# Editing an antibody Fv against a Mycenaceae thioesterase domain-containing protein

Target, a thioesterase domain-containing protein from Mycenaceae: MISRATAAMDAFHRSLPDAPFHDFKQIQGNLPAEEKRLNANILGFFLTGRGGPSKVTEPFGFAIGEKLKIVEMNVWERAGGGDVDSQLVVEVEITADMCNVFGAMNGACYAYLLDSLTISSMVMLGRIKGFDGTGLSQSMNIYWHHAALLGETIRVTTRSVFAGNRERLASCEIREKASGRLVSTGTHSFLHAGRATKL

Starting Fv, numbered sequentially along its heavy (H:) and light (L:) chains: VH: QVQLVQSGAEVKKPGSSVKVSCKASGGSSNNYVYSWVRQAPGQGLEYLGWIDTDDGETKYNEKFKGRVTITADKSTSTAYMELSSLRSEDTAVYYCARTLKLLFGWYLTEYWGQGTMVTVSS VL: DVVMTQSPLSLPVTLGQPASISCRSSQSLVDEYGDTYLYWFQQRPGQSPRRLIYKVSNRDSGVPDRFSGSGSGTDFTLKISRVEAEDVGVYYCMQSLQFPYTFGQGTKLEIK

Backbone model:
Amino acid sequence: MISRATAAMDAFHRSLPDAPFHDFKQIQGNLPAEEKRLNANILGFFLTGRGGPSKVTEPFGFAIGEKLKIVEMNVWERAGGGDVDSQLVVEVEITADMCNVFGAMNGACYAYLLDSLTISSMVMLGRIKGFDGTGLSQSMNIYWHHAALLGETIRVTTRSVFAGNRERLASCEIREKASGRLVSTGTHSFLHAGRATKL
Amino acid sequence: QVQLVQSGAEVKKPGSSVKVSCKASGGSSNNYVYSWVRQAPGQGLEYLGWIDTDDGETKYNEKFKGRVTITADKSTSTAYMELSSLRSEDTAVYYCARTLKLLFGWYLTEYWGQGTMVTVSS
Amino acid sequence: DVVMTQSPLSLPVTLGQPASISCRSSQSLVDEYGDTYLYWFQQRPGQSPRRLIYKVSNRDSGVPDRFSGSGSGTDFTLKISRVEAEDVGVYYCMQSLQFPYTFGQGTKLEIK
């Protein structure tokens, strides 16, 4: 049995069009095929505004969002049993619009990827556990270990870490795909926004 | 680590009933499905039915013609299977299994009890 | 009822060698969304069954990566890349697309 809020969330997600640049049948991982489809559509909406109630036609990072390739979606039981965590794996080729003037990926682009993709992994978890995985950022911590350069493909792995009543914590790891070189690690703490208090 | 502990072996006469319990260690109130499967000596596995602890829905293999009743008590994390009108061919090891239920029809992580031998002889 | 047919029913294997078990269903196990409801179980001697693989190819937690599942539609395969002594037992496929859920006959894996 699911709550009215969970049913409304599910109905909204199912109203979103299929993301034409995300072939969900190619997505690896243990999520059911329908969940892979729905989560791909949700990410597509958040990155591009397509088919949903977007206030903007091309949100920040739109061109980058269109190039993301979802590779894998997983959910696993935590050690000790009884609860689960999600994982999302995305790839993207670094293009000039993602770089600083020296051809390295701009620090702001890391924040864009961490923000959108960690929330996506939490939304994925929220669907199957019955909570709204979205929220407003409280903090991000980003550690740079190596540069990511124009023309390289990066693999971004995000995981849910903690979901309380409103608190959300997720992690992110970025590696260069060809070499496996660790580029960046980070965390994203965010809160599920409550409804506005009635006056 | 979750463990499912079943009640002890039983020897029954034909025509009687048996009720096997299956208690899960730790964790209450989560949404689980408890399944019951049996294995006659030297034979394969046969599915009896399940109970969804979220809404109490049950489903029974029609082969047993209403002789199987599956119940659960969330407060004690215990599932029960009762088989009535026992016959000699009901002699088997009866297993319970518990699967973590996630939303939208997804069932993850499955644990099994140790089995309960039920012997039906005159 | 969906009939699940395994082959072989007896599989003697030399330690360290690969093993392969086939399972065929009497009808497709694929739902309208493309998910396939085929599972593999292991039962070691004197023990309860243990689920190894769910939905064709997904390993359960704690299952070694030497176990892999594949297949589609009605034909499925469980492979063990290098058999270890602890792998002795009976392996069952099972379907859960249509109730009652049904198992194959079992494949008894033994070390030569």
């Amino acid at each position: 049995m699911i709550s009215r809020a969970t049913a409304a969330m599910d109905a909204f997600h199912r109203s979103l069009p299929d993301a034409p640049f995300h072939d969900f049948k190619q997505i690896q991982g243990n999520l059911p095929a329908e969940e892979k489809r729905l989560n791909a559509n949700i990410l597509g909406f958040f990155l591009t505004g397509r088919g949903g109630p977007s206030k903007v036609t091309e949100p920040f990072g739109f061109a980058i969002g269109e190039k993301l390739k979802i590779v894998e979606m997983n959910v696993w039981e935590r050690a000790g049993g009884g609860d689960v965590d999600s994982q999302l794996v995305v790839e993207v080729e670094i293009t000039a619009d993602m770089c600083n003037v020296f051809g390295a990926m701009n620090g702001a682009c890391y924040a864009y990827l961490l923000d959108s993709l960690t929330i996506s992994s939490m939304v994925m978890l929220g669907r199957i556990k019955g909570f709204d995985g979205t929220g407003l950022s409280q903090s991000m911590n980003i550690y740079w270990h190596h540069a990511a350069l124009l023309g390289e493909t990066i693999r971004v792995t995000t995981r849910s870490v903690f979901a309380g009543n409103r608190e959300r914590l997720a992690s992110c790891e970025i590696r260069e795909k060809a070499s496996g070189r660790l580029v960046s690690t980070g965390t994203h703490s965010f809160l599920h926004a409550g409804r506005a208090t009635k006056l | 680590q979750v463990q499912l502990v079943q009640s002890g072996a039983e020897v029954k006469k034909p025509g009687s009933s048996v009720k096997v319990s299956c208690k899960a260690s730790g964790g209450s109130s989560n949404n689980y499905v408890y399944s019951w499967v049996r294995q006659a000596p030297g034979q394969g596995l046969e599915y009896l039915g399940w109970i969804d602890t979220d809404d109490g829905e049950t489903k029974y293999n029609e082969k047993f013609k209403g002789r199987v009743t599956i119940t659960a008590d969330k407060s004690t994390s215990t599932a029960y299977m009762e088989l009535s009108s026992l016959r000699s061919e009901d002699t088997a090891v009866y297993y319970c299994a518990r699967t973590l239920k996630l939303l939208f029809g997804w069932y993850l992580t499955e644990y099994w009890g140790q089995g309960t031998m039920v012997t039906v002889s005159s | 009822d969906v009939v699940m047919t395994q082959s072989p029913l007896s599989l003697p294997v030399t330690l360290g060698q690969p093993a392969s078990i086939s399972c065929r269903s009497s009808q497709s196990l694929v739902d309208e969304y493309g998910d396939t409801y085929l599972y593999w179980f292991q039962q070691r001697p004197g023990q309860s069954p243990r689920r190894l693989i769910y939905k064709v190819s997904n390993r359960d937690s704690g299952v070694p990566d030497r176990f892999s599942g594949s297949g589609s539609g009605t034909d499925f395969t469980l492979k063990i890349s290098r058999v270890e002594a602890e792998d002795v037992g009976v392996y069952y496929c099972m379907q859960s697309l249509q109730f009652p859920y049904t198992f194959g006959q079992g494949t008894k894996l033994e070390i030569k």

All structures and binding outcomes here were computed predictions, and none was measured experimentally.

## H:Y32H

Under H:Y32H, interaction with the target was predicted to be less favoured than in the starting design, the initial baseline. This CDR-H1 tyrosine had only grazed target G82 (target residues carry no prefix), and the smaller histidine could not be placed reliably. So faint a contact did not explain the loss.

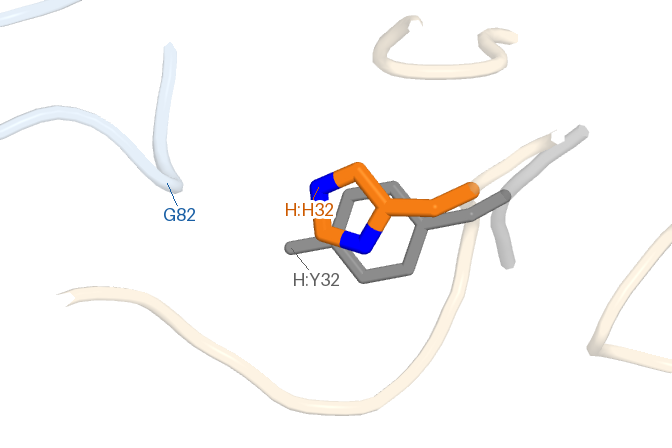
H:Y32H near target G82, with the old side chain in gray, the new one in orange and the target in blue. Throughout, dashed lines are the polar contacts of just the one model drawn; the discussion ignores those that don't recur across predictions.

## H:W106D

In predicted binding, H:W106D was a large step backward. The CDR-H3 tryptophan had rested against N30, L31, P32, V75 and I128, a mostly nonpolar target patch, whereas aspartate gave no dependable pose. A short, charged side chain probably covered little of that surface and was costly to remove from water.

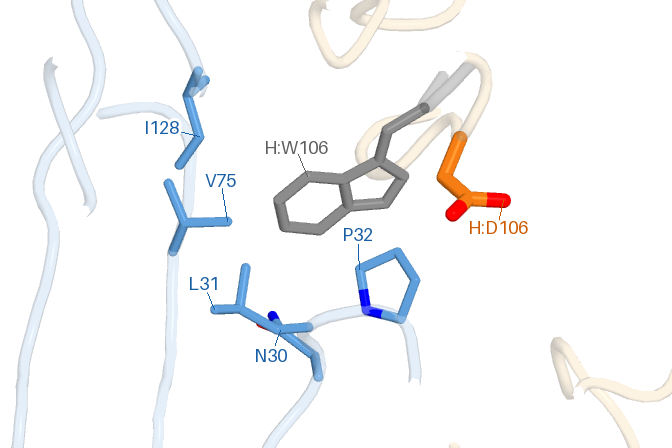
H:W106D among target N30, L31, P32, V75 and I128.

## H:Y32Q

The computed verdict on H:Y32Q was that it destabilized binding. Tyrosine's light touch on G82 gave way to a glutamine of uncertain position. With both histidine and glutamine faring worse, the tyrosine ring may have supported the surrounding antibody loops.

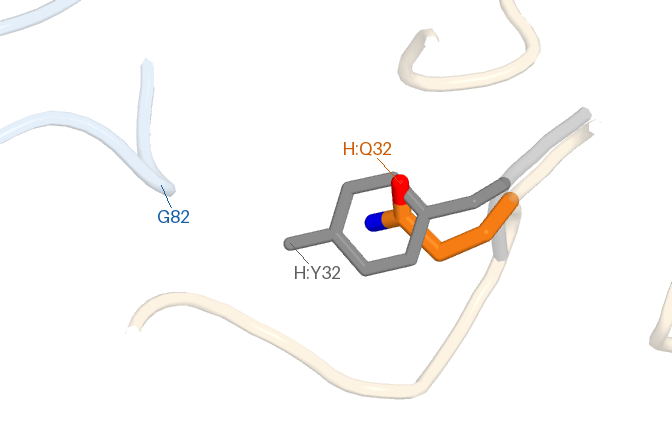
H:Y32Q near target G82, with the variant laid onto the earlier design's pose.

## H:L102W

With H:L102W, the modelled interaction was disfavoured. This CDR-H3 leucine had leaned on I128, but the tryptophan candidate lacked a trustworthy pose. The rigid indole was perhaps too bulky for a space that accommodated leucine.

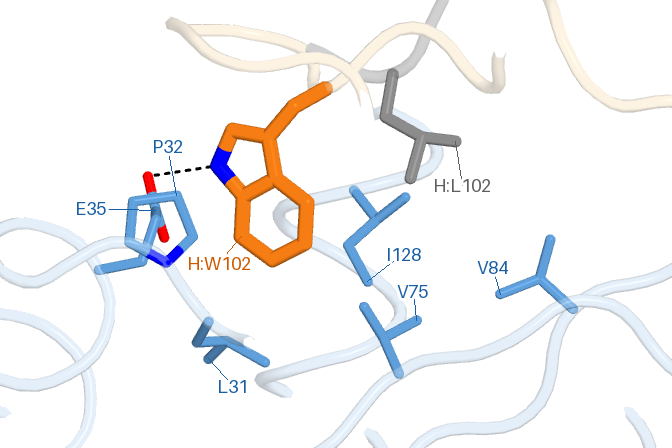
H:L102W with target L31, P32, E35, V75, V84 and I128.

## H:L103I

H:L103I set predicted binding back from the baseline. The leucine, also in CDR-H3, had contacted I2, I128 and K129 while its backbone hydrogen-bonded to that of I128. Isoleucine could not be positioned with confidence. It is the same size but branches closer to the main chain, which may have disturbed that backbone pairing.

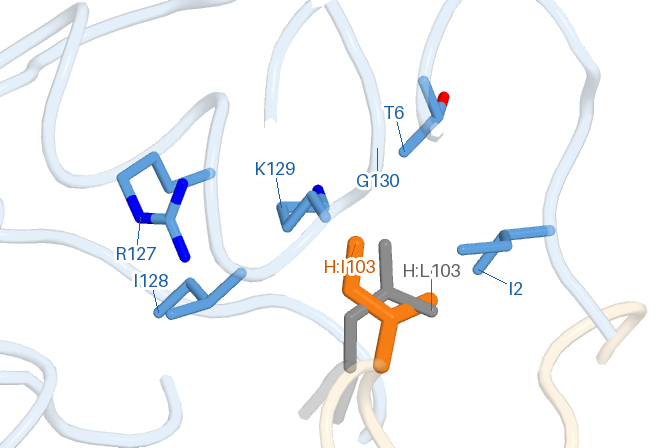
H:L103I with target I2, T6, R127, I128, K129 and G130.

## L:N58F

For L:N58F, the prediction was a more stable complex. The CDR-L2 asparagine had lain against target N30, and phenylalanine kept that contact while reaching G29. Glycine leaves its backbone exposed, plausibly offering a good surface for a flat ring. This candidate became the baseline.

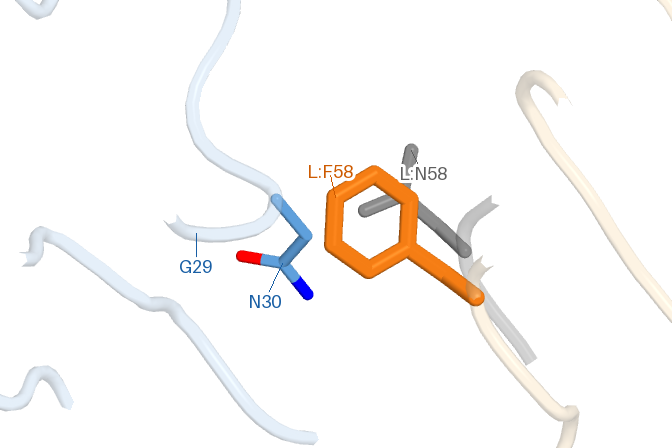
L:N58F beside target G29 and N30.

## L:D35L

Under L:D35L, binding was predicted to be strongly disfavoured. The CDR-L1 aspartate had nestled against P32 and A33 and hydrogen-bonded to the A33 backbone, while leucine had no reliable placement. A33 lies at the start of a helix, where free backbone NH groups welcome a carboxylate. Leucine cannot accept a hydrogen bond, which likely contributed to the loss.

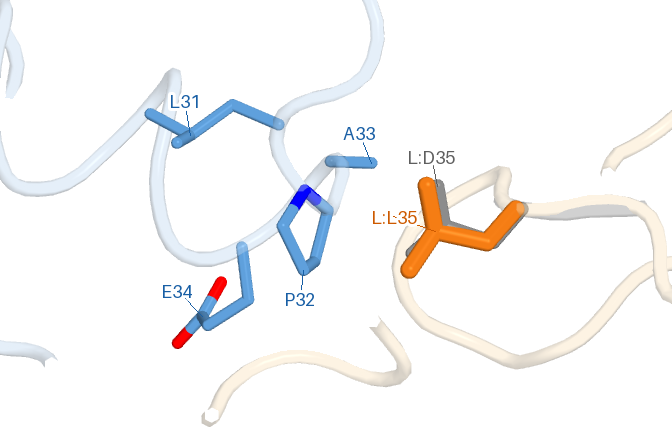
L:D35L near target L31, P32, A33 and E34, with the variant laid onto the earlier design's pose.

## H:L100Y

In modelled binding, H:L100Y was neither a gain nor a loss. The CDR-H3 leucine had only brushed E77 and V84, whereas tyrosine packed against both, plus G82 and D83. H:Y32 also gained hydrogen bonds to E77 and the G82 backbone. However, H:N30 lost its bond to that backbone, and H:D54 lost its packing against M1. These changes may have cancelled out, and leucine stayed.

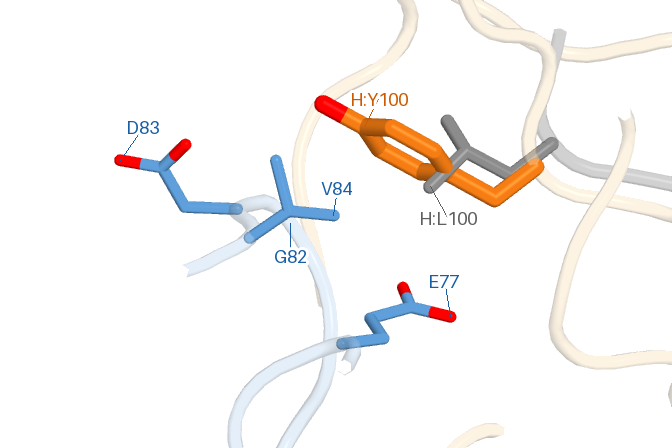
H:L100Y with target E77, G82, D83 and V84.

## L:F58Y

The computed verdict on L:F58Y was weaker binding. Tyrosine preserved the packing against target G29 and N30 and added a hydrogen bond to the G29 backbone, while H:D54 lost its packing against M1. The new bond may not have repaid the cost of stripping water from the hydroxyl. Phenylalanine was retained.

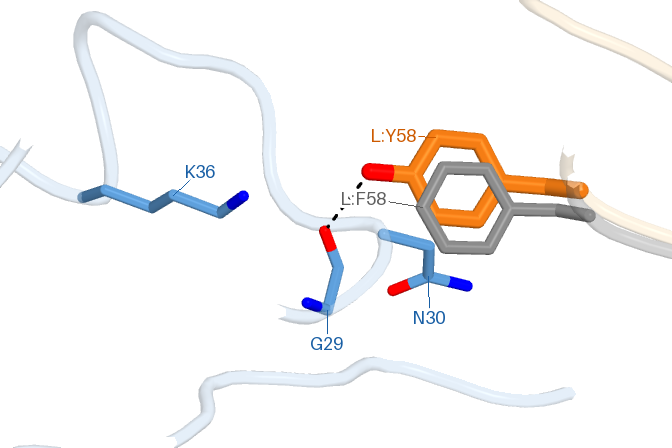
L:F58Y with target G29, N30 and K36.

## H:T109S

With H:T109S, interaction was predicted to be strongly favoured. At this CDR-H3 position, threonine and serine both touched E77 and hydrogen-bonded to it, so the contacts did not account for the gain. Removing the methyl group possibly eased crowding while keeping a hydroxyl for the target's carboxylate. The edit joined L:N58F in the baseline.

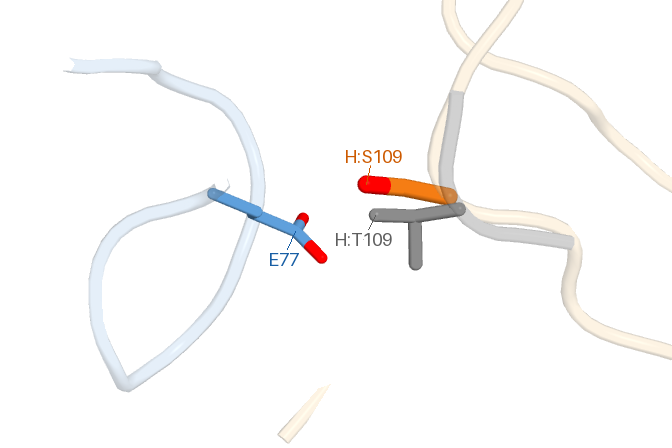
H:T109S beside target E77.

## H:W106F

In predicted binding, H:W106F was a large improvement over the baseline. Phenylalanine met the same target residues as tryptophan (N30, L31, P32, V75 and I128), and nearby H:F104 gained a contact with E35. The smaller ring may have let CDR-H3 settle more snugly while still covering the nonpolar patch. The edit was carried forward.

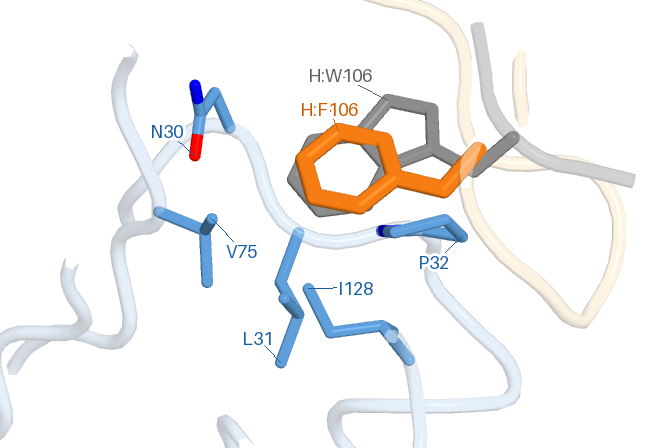
H:W106F among target N30, L31, P32, V75 and I128.

## H:S28L

H:S28L came out neutral for computed binding. The CDR-H1 serine had scarcely reached G82, and leucine made fuller contact, but H:L108 lost its packing against V75. One contact may simply have been traded for another, and the baseline stood.

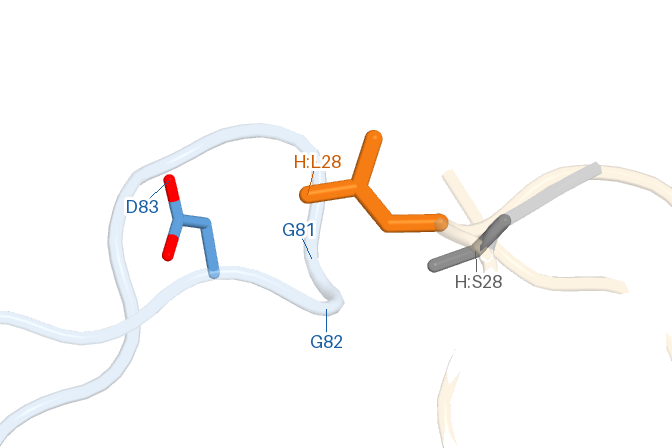
H:S28L near target G81, G82 and D83.

## H:F106Y

Under H:F106Y, the modelled interaction was strongly disfavoured. Tyrosine hydrogen-bonded to the backbones of target N30 and V75 and to the N30 side chain. It lost contact with L31 but kept phenylalanine's other partners. Burying a hydroxyl in this mostly nonpolar site probably cost more than the bonds returned, or shifted the ring. Phenylalanine remained.

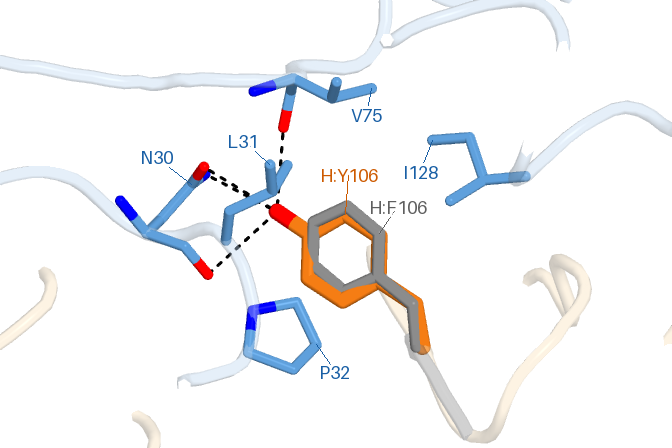
H:F106Y among target N30, L31, P32, V75 and I128.

## H:L100N

H:L100N was a step backward in expected binding. Leucine's glancing contacts with E77 and V84 gave way to an equally faint one with G82. H:L108 exchanged V75 for E77, and H:N30 lost its hydrogen bond to the G82 backbone. Tyrosine at H:100 had also cost that bond, but the small, polar asparagine seemingly offered too little packing in return.

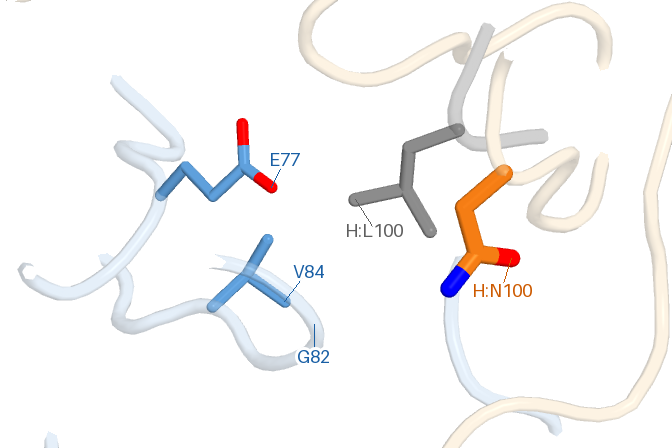
H:L100N with target E77, G82 and V84.

## H:E110Q

For H:E110Q, the predicted effect on binding was neutral. Neither glutamate nor glutamine made lasting contact with the target from this CDR-H3 position, which was probably why removing the charge mattered little. The edit was not kept.

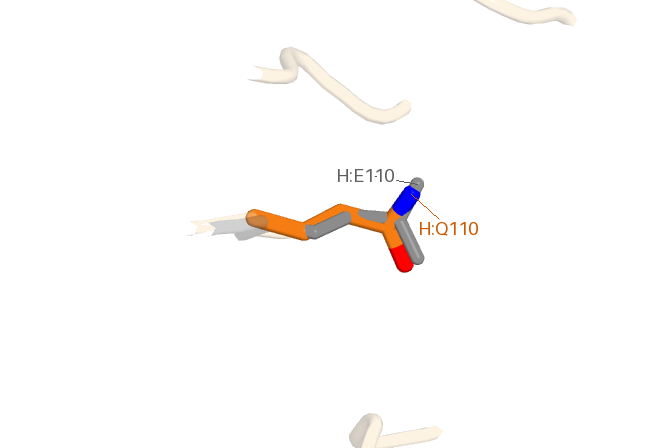
H:E110Q, with no target residue close enough to be drawn.

## H:F104Y

With H:F104Y, interaction was predicted to be essentially unaffected. Either ring at this CDR-H3 position lay against D10, E35 and R127. These charged surroundings apparently tolerated a hydroxyl, unlike the patch around H:F106, but it formed no new bond to the target. The baseline was unchanged.

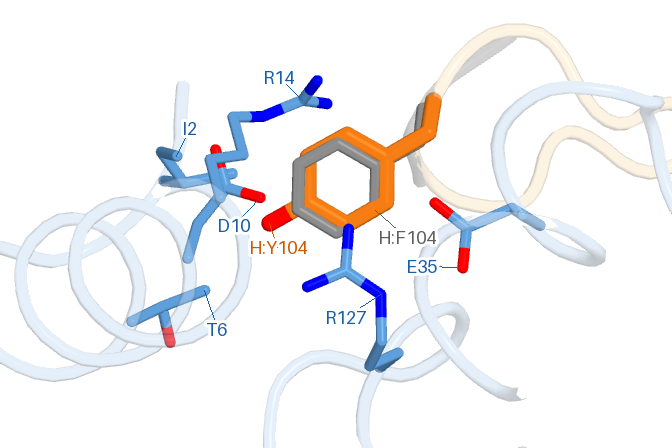
H:F104Y with target I2, T6, D10, R14, E35 and R127.

## The final design: H:W106F/H:T109S/L:N58F

The best candidate overall carried H:W106F/H:T109S/L:N58F. Its predicted binding was far better than that of the starting design, and its interface was modelled with confidence.

Final Fv: VH: QVQLVQSGAEVKKPGSSVKVSCKASGGSSNNYVYSWVRQAPGQGLEYLGWIDTDDGETKYNEKFKGRVTITADKSTSTAYMELSSLRSEDTAVYYCARTLKLLFGFYLSEYWGQGTMVTVSS VL: DVVMTQSPLSLPVTLGQPASISCRSSQSLVDEYGDTYLYWFQQRPGQSPRRLIYKVSFRDSGVPDRFSGSGSGTDFTLKISRVEAEDVGVYYCMQSLQFPYTFGQGTKLEIK

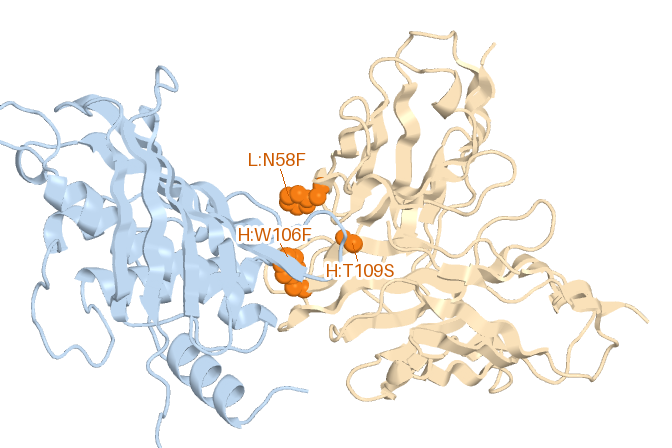
The whole final complex, with the target in pale blue, the binder in pale orange and the side chains that differ from the start as orange spheres.

## What this target wants from a binder

The predictions favoured a hydrophobic CDR-H3 with closely fitting side chains. Phenylalanine did best at H:106, against target N30, L31, P32, V75 and I128. Leucines at H:102 and H:103 gathered around I128, the latter also pairing with its backbone, and H:L108 covered V75. Either phenylalanine or tyrosine suited H:104.

Around that core, the predictions preferred serine at H:109 for bonding to E77, aspartate at L:35 for the A33 backbone, phenylalanine at L:58 against G29 and N30, and tyrosine at H:32. The final model also had L:Y33 against E34, L:Y54 bonded to target N30, and H:N30 and H:D54 bonded to the G82 and M1 backbones respectively, although no edit tested those positions.

The changes to avoid, by prediction, were aspartate or tyrosine at H:106, leucine at L:35, tryptophan's bulk at H:102, isoleucine's branching at H:103 and a small polar amide at H:100. Extra hydrogen bonds were an unreliable guide: at both H:106 and L:58, tyrosine added them, yet modelled binding favoured the plain phenyl ring.